The target was a CN hydrolase domain-containing protein: MHQLTANHRPGGVTVTGWPEESQLMTPDDILLFARAVRQIAINQAQGAEGVLVYPEVGDGSQGEDQA

The starting design was a 78-residue minibinder: SITITAEMLIEFLNKAGKVVDRLDAFIRRRAKKALLGLEGEGAEEDEAELKSIVVEANRLLADMAEKARKRQAAEAAQ

This is the structural model for those sequences.
Amino acid sequence: MHQLTANHRPGGVTVTGWPEESQLMTPDDILLFARAVRQIAINQAQGAEGVLVYPEVGDGSQGEDQA
Amino acid sequence: SITITAEMLIEFLNKAGKVVDRLDAFIRRRAKKALLGLEGEGAEEDEAELKSIVVEANRLLADMAEKARKRQAAEAAQ
């Protein structure tokens, strides 16, 4: 539900969709958001470049979008 | 949108990990109560703890966004 779009560049990532201050999160939203941010961090550390959407759906169940 | 350095991202994940740990412990405690037939035991405290976890999560999100905005504003003011 809560999607982030990340533009990965050397030196940092520009994230669109970061929740605003008053947004309520369910427990499931909290877990999914933490997972999404972790995925962003891992990909950034691995040198990803370009625009990706998080969290990744299916954790690579199709096998085409795995990095 | 916000622009986050790798350092800021790692700092956020460290703090967010503690919130996730609290939520995991909460979920495990609720599951234990359900297995023992004690779902009503401490229900008010459970509701308060869940609300507290959500509040802390929102605080971390807002803090990250604020840090990013302040950094961008400082760069624009150079």
């Amino acid at each position: 539900m809560h999607q982030l779009t990340a533009n990965h560049r050397p030196g940092g990532v520009t994230v669109t969709g970061w929740p605003e201050e008053s947004q309520l999160m369910t427990p499931d939203d909290i877990l999914l958001f933490a997972r999404a941010v972790r995925q962003i961090a891992i990909n950034q550390a691995q040198g990803a470049e370009g625009v990706l959407v998080y969290p990744e759906v299916g954790d690579g169940s199709q096998g085409e979008d795995q990095a | 949108s916000i622009t986050i350095t790798a350092e800021m991202l790692i700092e956020f994940l460290n703090k967010a990990g503690k919130v996730v740990d609290r939520l995991d412990a909460f979920i495990r405690r609720r599951a234990k109560k359900a297995l023992l037939g004690l779902e009503g035991e401490g229900a008010e405290e459970d509701e308060a703890e869940l609300k507290s976890i959500v509040v802390e999560a929102n605080r971390l999100l807002a803090d990250m966004a604020e840090k990013a905005r302040k950094r961008q504003a400082a760069e624009a003011a150079q």

The site combined a target strand (G12 to T16), a loop carrying W18 and M25, and a largely hydrophobic helical face from P27 to A45. The binder paired a short strand with the target's and laid two helices across the rest. Every structure and binding outcome here came from computation, not from experiment.

Each candidate was compared with the baseline, the best design up to that point. The first, I2L/L13D, raised predicted affinity and became the baseline. Binder L13 had rested against target V37 and R38, whereas D13 formed a salt bridge with R38, a natural pairing of opposite charges. Binder position 2 traded target V15 and W18 for E20, and the strand pairing shifted. The salt bridge was a plausible source of the gain, but the swaps came together.

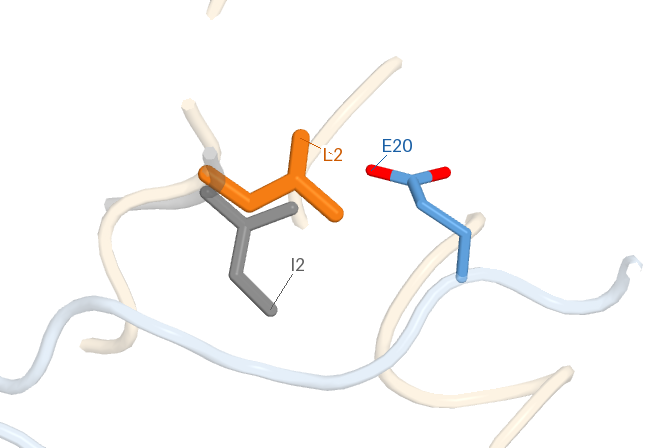
I2L near target E20, with the old binder laid onto the new pose, the old side chain gray, the new one orange and the target's residues blue. Dashes in these pictures mark polar contacts in a single prediction; the text goes by what most predictions agree on, which may be fewer bonds.

L61F was also expected to help, and was carried forward. The phenylalanine kept leucine's backbone hydrogen bond to target W18 and its contacts with M25 and F33, but stopped packing against W18. The pose shifted too, pairing binder L2 and I4 with target V15 and V13, so the benefit may have arisen away from the ring.

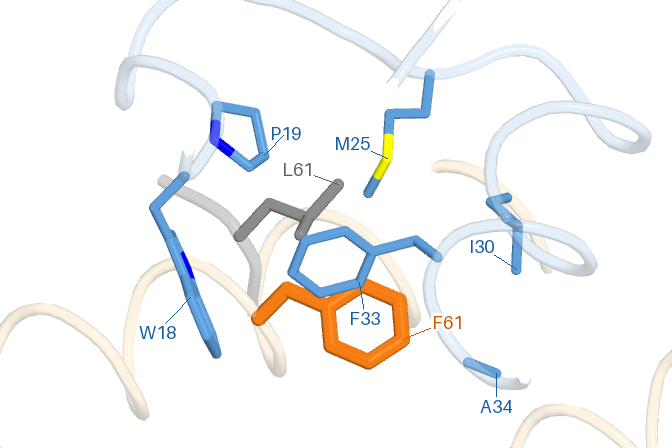
L61F among target W18, M25 and F33.

With L9K, predicted affinity fell sharply. Binder L9, on the first helix, had nestled among target V13, I40, A41 and Q44, and with lysine there the binder could not be placed reliably. Burying a charge in that mostly nonpolar patch was probably too costly.

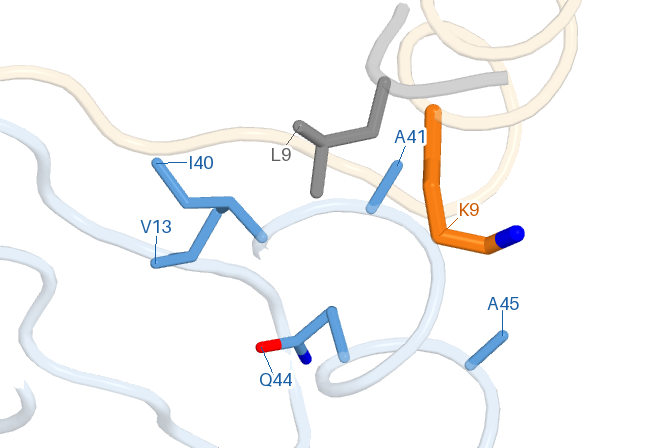
L9K beside target V13, I40, A41 and Q44.

L9S was expected to hurt, though less severely. Of leucine's partners, the small, polar serine reached only target A41, which suggested that it left the patch underfilled.

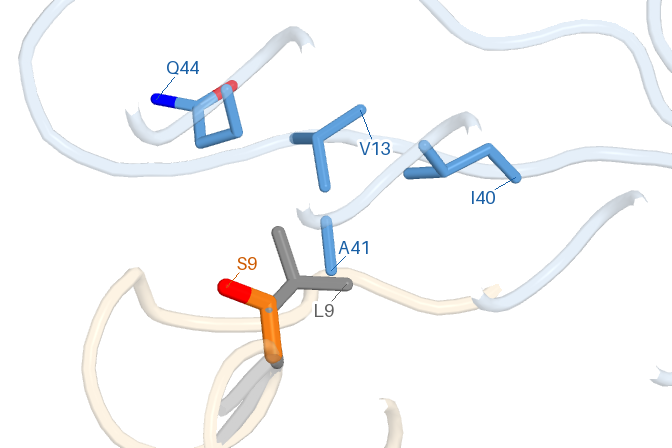
L9S with target V13, I40, A41 and Q44.

L9Y brought a large drop in predicted affinity. Tyrosine still met target V13, I40 and A41 but lost Q44, and binder A6 lost a backbone hydrogen bond to target G11. The bulky, hydroxyl-tipped ring may have fitted poorly in a space suited to leucine.

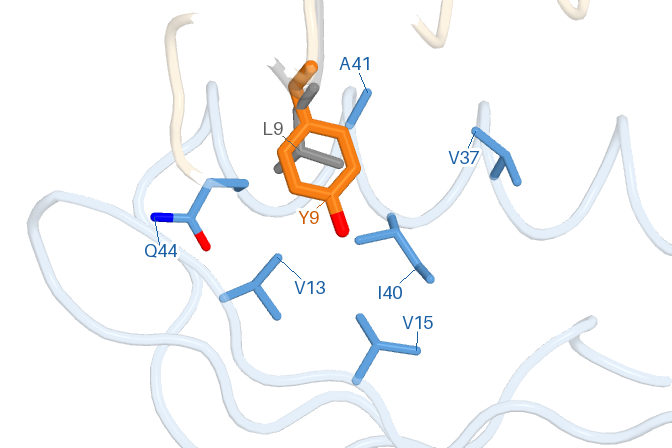
L9Y amid target V13, I40, A41 and Q44.

Predicted affinity fell with F12Y/V19L, both on the first helix. Binder F12 had grazed target W18 and V37, and binder V19 had brushed target I30. Neither replacement held a lasting contact. Those light hydrophobic touches may have mattered, though the loss could not be assigned to either swap.

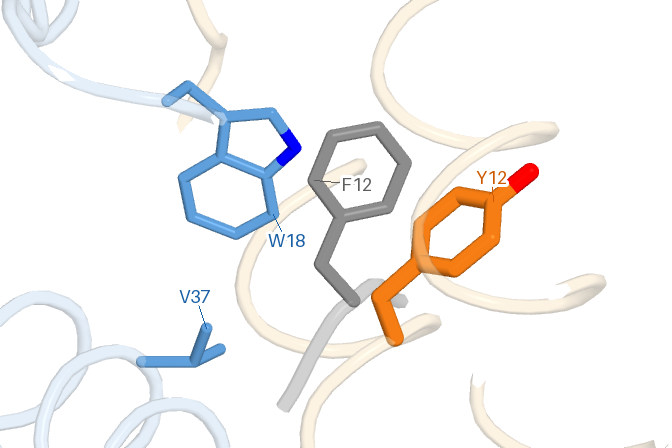
F12Y near target W18 and V37.

S52A left predicted affinity essentially unchanged, and the baseline stood. Neither serine nor alanine at this second-helix position engaged the target consistently.

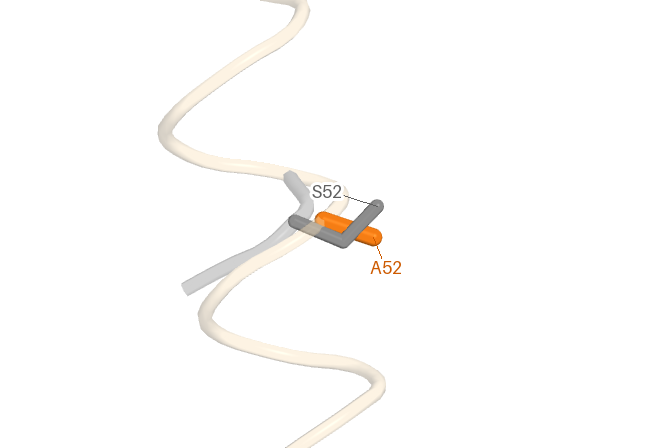
S52A, with no target residue close enough to draw.

F61A raised predicted affinity and gave a new baseline. Alanine kept the backbone hydrogen bond to target W18 and the contact with F33, while letting go of M25. Elsewhere, binder T3 gained a hydrogen bond to target T14, and binder I4 and F12 settled against target V15 and W18 respectively, though some other contacts disappeared. Since phenylalanine had beaten leucine, smaller was not simply better. How the rest of the binder sat may have counted for more.

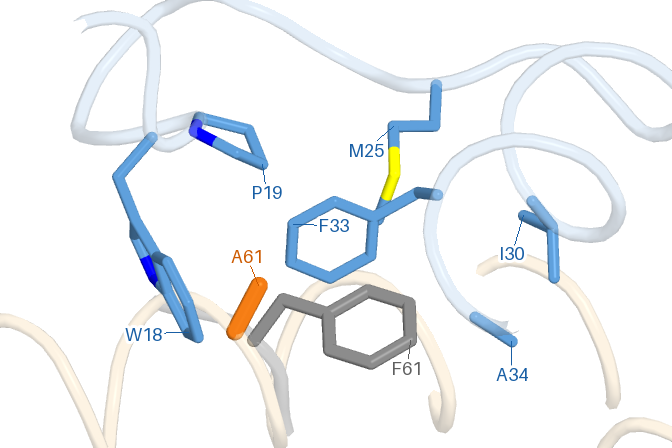
F61A among target W18, M25 and F33.

L9Y, repeated on this baseline, was again expected to hurt badly. Leucine had still been touching target V13, I40, A41 and Q44, while the tyrosine candidate gave no dependable arrangement of the complex.

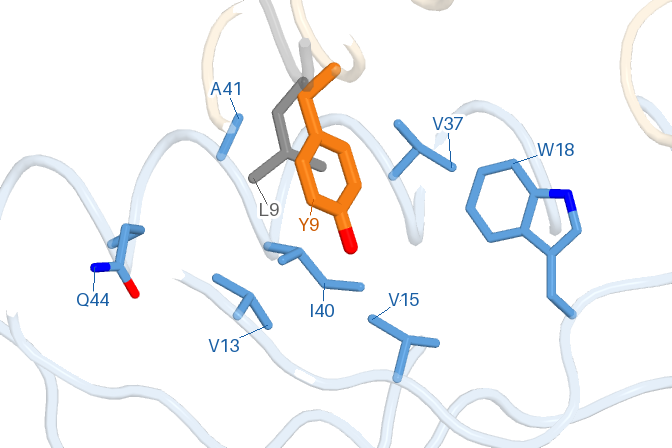
L9Y with target V13, W18, I40, A41 and Q44.

S1R lowered predicted affinity. The binder's N-terminal serine had skimmed target T14, V15 and T16, whereas arginine leaned on T14 alone. These contacts did not clearly explain the loss.

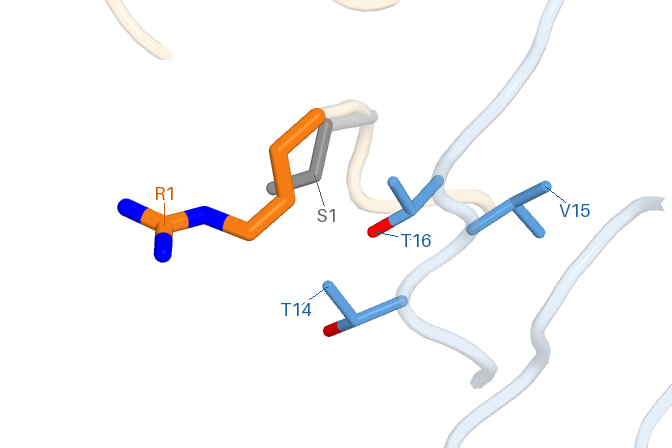
S1R alongside target T14, V15 and T16.

A57S was expected to hurt as well. Both side chains touched target I30, but with serine the binder's second helix lost contacts nearby: L50 and V54 left target P27, and V54 also left I30. A hydroxyl probably sat uneasily against this hydrophobic surface.

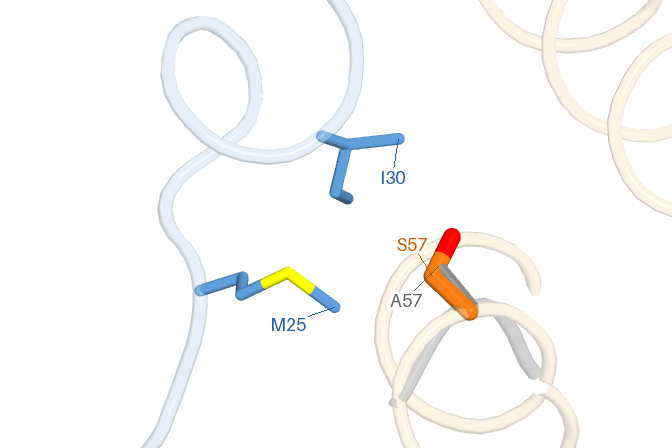
A57S next to target M25 and I30.

M64R sent predicted affinity steeply down. The methionine, on the binder's second helix, had lain against target W18, and with arginine no trustworthy pose emerged. Arginine can stack on tryptophan, but this spot seemed to prefer an uncharged, hydrophobic partner.

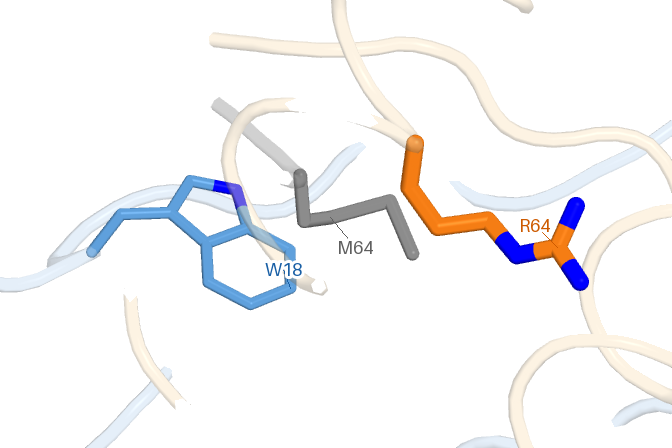
M64R beside target W18.

I4L/L50A made little difference to predicted affinity and was not kept. Binder L4 preserved the backbone hydrogen bond to target V13 and the contact with W18, but lost V15. Binder A50 no longer reached target P27, while binder V20 picked up target L31. The lost contacts were perhaps minor, or offset by the new one.

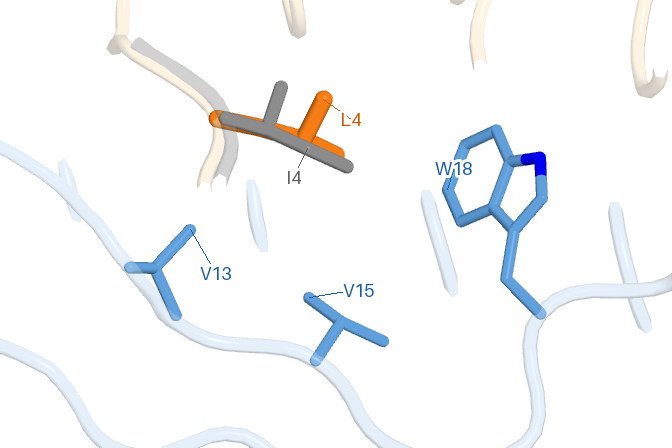
I4L with target V13, V15 and W18.

L50I was expected neither to help nor to hurt, so the baseline stayed. Isoleucine, similar to leucine in size and greasiness, covered target P27 just as leucine had.

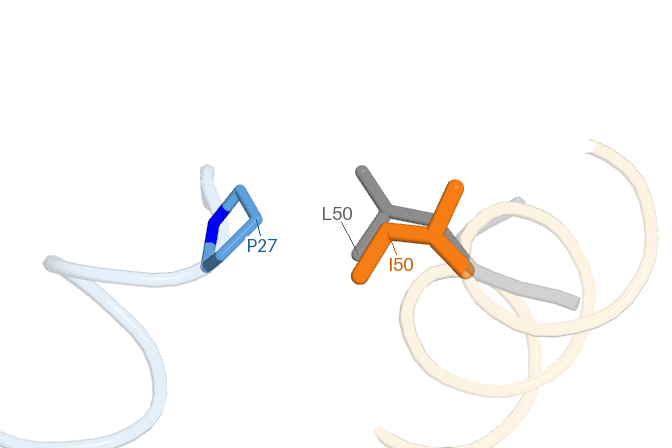
L50I next to target P27.

Predicted affinity also held level with L2I, a return to the starting residue, and L2 remained. Both residues made a backbone hydrogen bond to target V15 and touched W18. This pointed toward D13 as the useful half of I2L/L13D, although the background had changed since then.

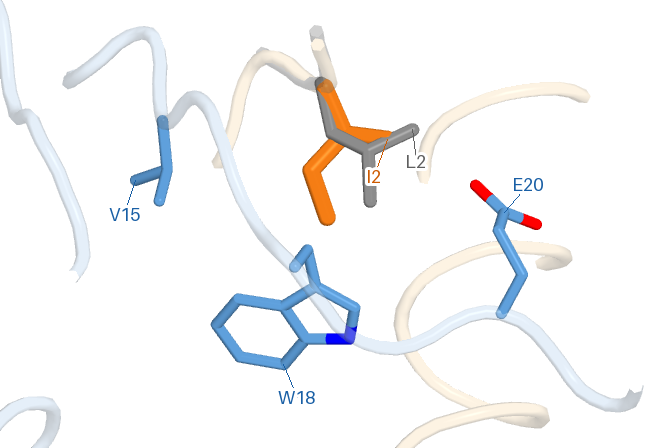
L2I near target V15, W18 and E20.

With I4F, predicted affinity rose, and the swap joined the baseline. Phenylalanine retained the strand's backbone hydrogen bond to target V13 and its packing against V15 and W18, where a broader aromatic side chain may have filled the space better. Its neighbors adjusted as well: binder A6 reached target Q44 and A45, and binder L9 exchanged target V13 and Q44 for W18.

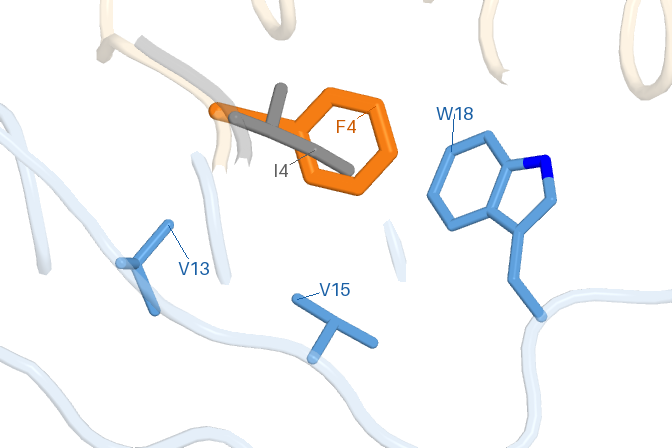
I4F with target V13, V15 and W18.

F4Y/L9G was expected to hurt greatly. Binder F4 had covered target V15 and W18, and binder L9 had met target W18, I40 and A41, but this candidate had no convincing bound position. Removing the leucine side chain was a likely cause, given the other swaps there, although tyrosine's added hydroxyl could have contributed.

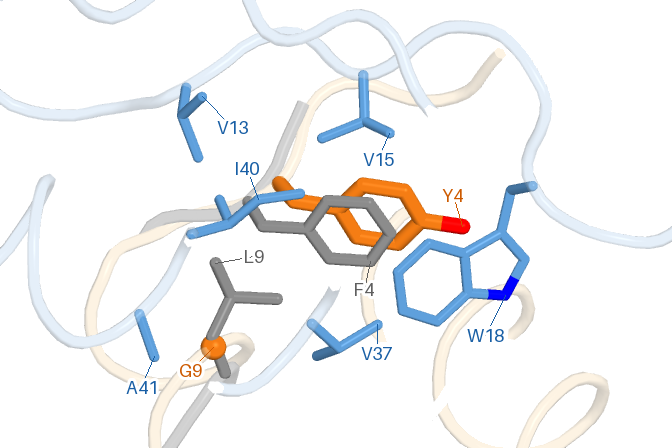
F4Y/L9G laid onto the earlier design's pose, near target V15, W18, I40 and A41.

T3D left predicted affinity about where it was and was not adopted. Aspartate hydrogen-bonded to target T14 as threonine had, so either polar residue appeared to serve on this side of the strand.

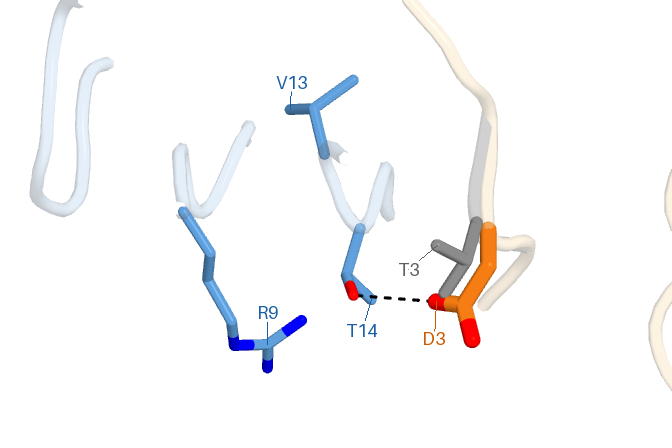
T3D beside target R9, V13 and T14.

Predicted affinity fell heavily with R29K/A61R. Binder position 29 had no persistent target contact before or after. Binder R61 kept alanine's interactions, added packing against target W18, P19 and M25, and hydrogen-bonded to the backbone of target P19, E20 and Q23, while binder L9 lost target W18. The richer contacts did not explain the result. Partly burying arginine's charge may have cost more than they repaid, but that swap was never tested alone.

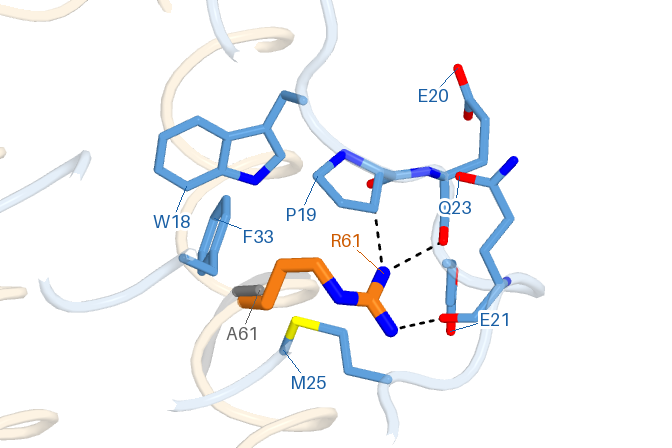
A61R among target W18, P19, E20, Q23, M25 and F33.

The best design overall carried I2L/I4F/L13D/L61A relative to the start, and its predicted affinity was far higher: SLTFTAEMLIEFDNKAGKVVDRLDAFIRRRAKKALLGLEGEGAEEDEAELKSIVVEANRLAADMAEKARKRQAAEAAQ

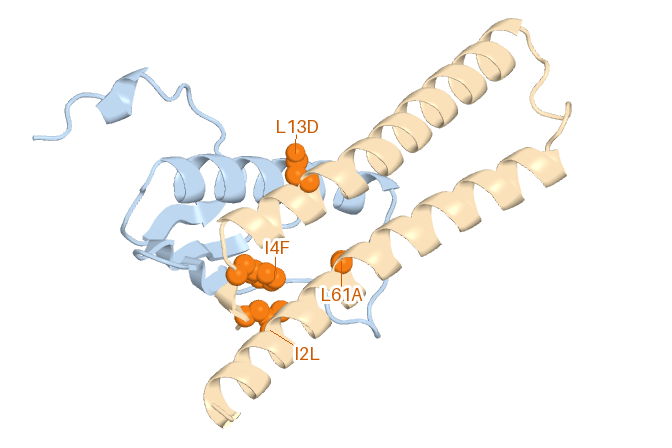
The whole final complex, with the target pale blue, the binder pale orange and side chains that differ from the start as orange spheres.

The predictions favored a binder that paired its strand with target V13 and V15 and surrounded target W18 with nonpolar side chains. On the binder's strand, that meant leucine or isoleucine at position 2, threonine or aspartate at 3 to bond with target T14, and phenylalanine at 4. On its helices, L9 beat every replacement tried, F12 and M64 lay against target W18, and an acidic D13 complemented target R38. Alanine did best at binder position 57, against target I30, and at 61, where the bond to target W18 survived every side chain tried. Binder L23 and V54 covered target P27 and I30 but were never varied, while positions 50 and 52 tolerated their swaps.

The predictions argued against charged, small polar or bulky aromatic residues at binder position 9, serine at 57, and arginine at 1, 64 and probably 61. Charge appeared most useful where the target offered an opposite one, and the hydrophobic center of the site was best served by nonpolar side chains that fitted it.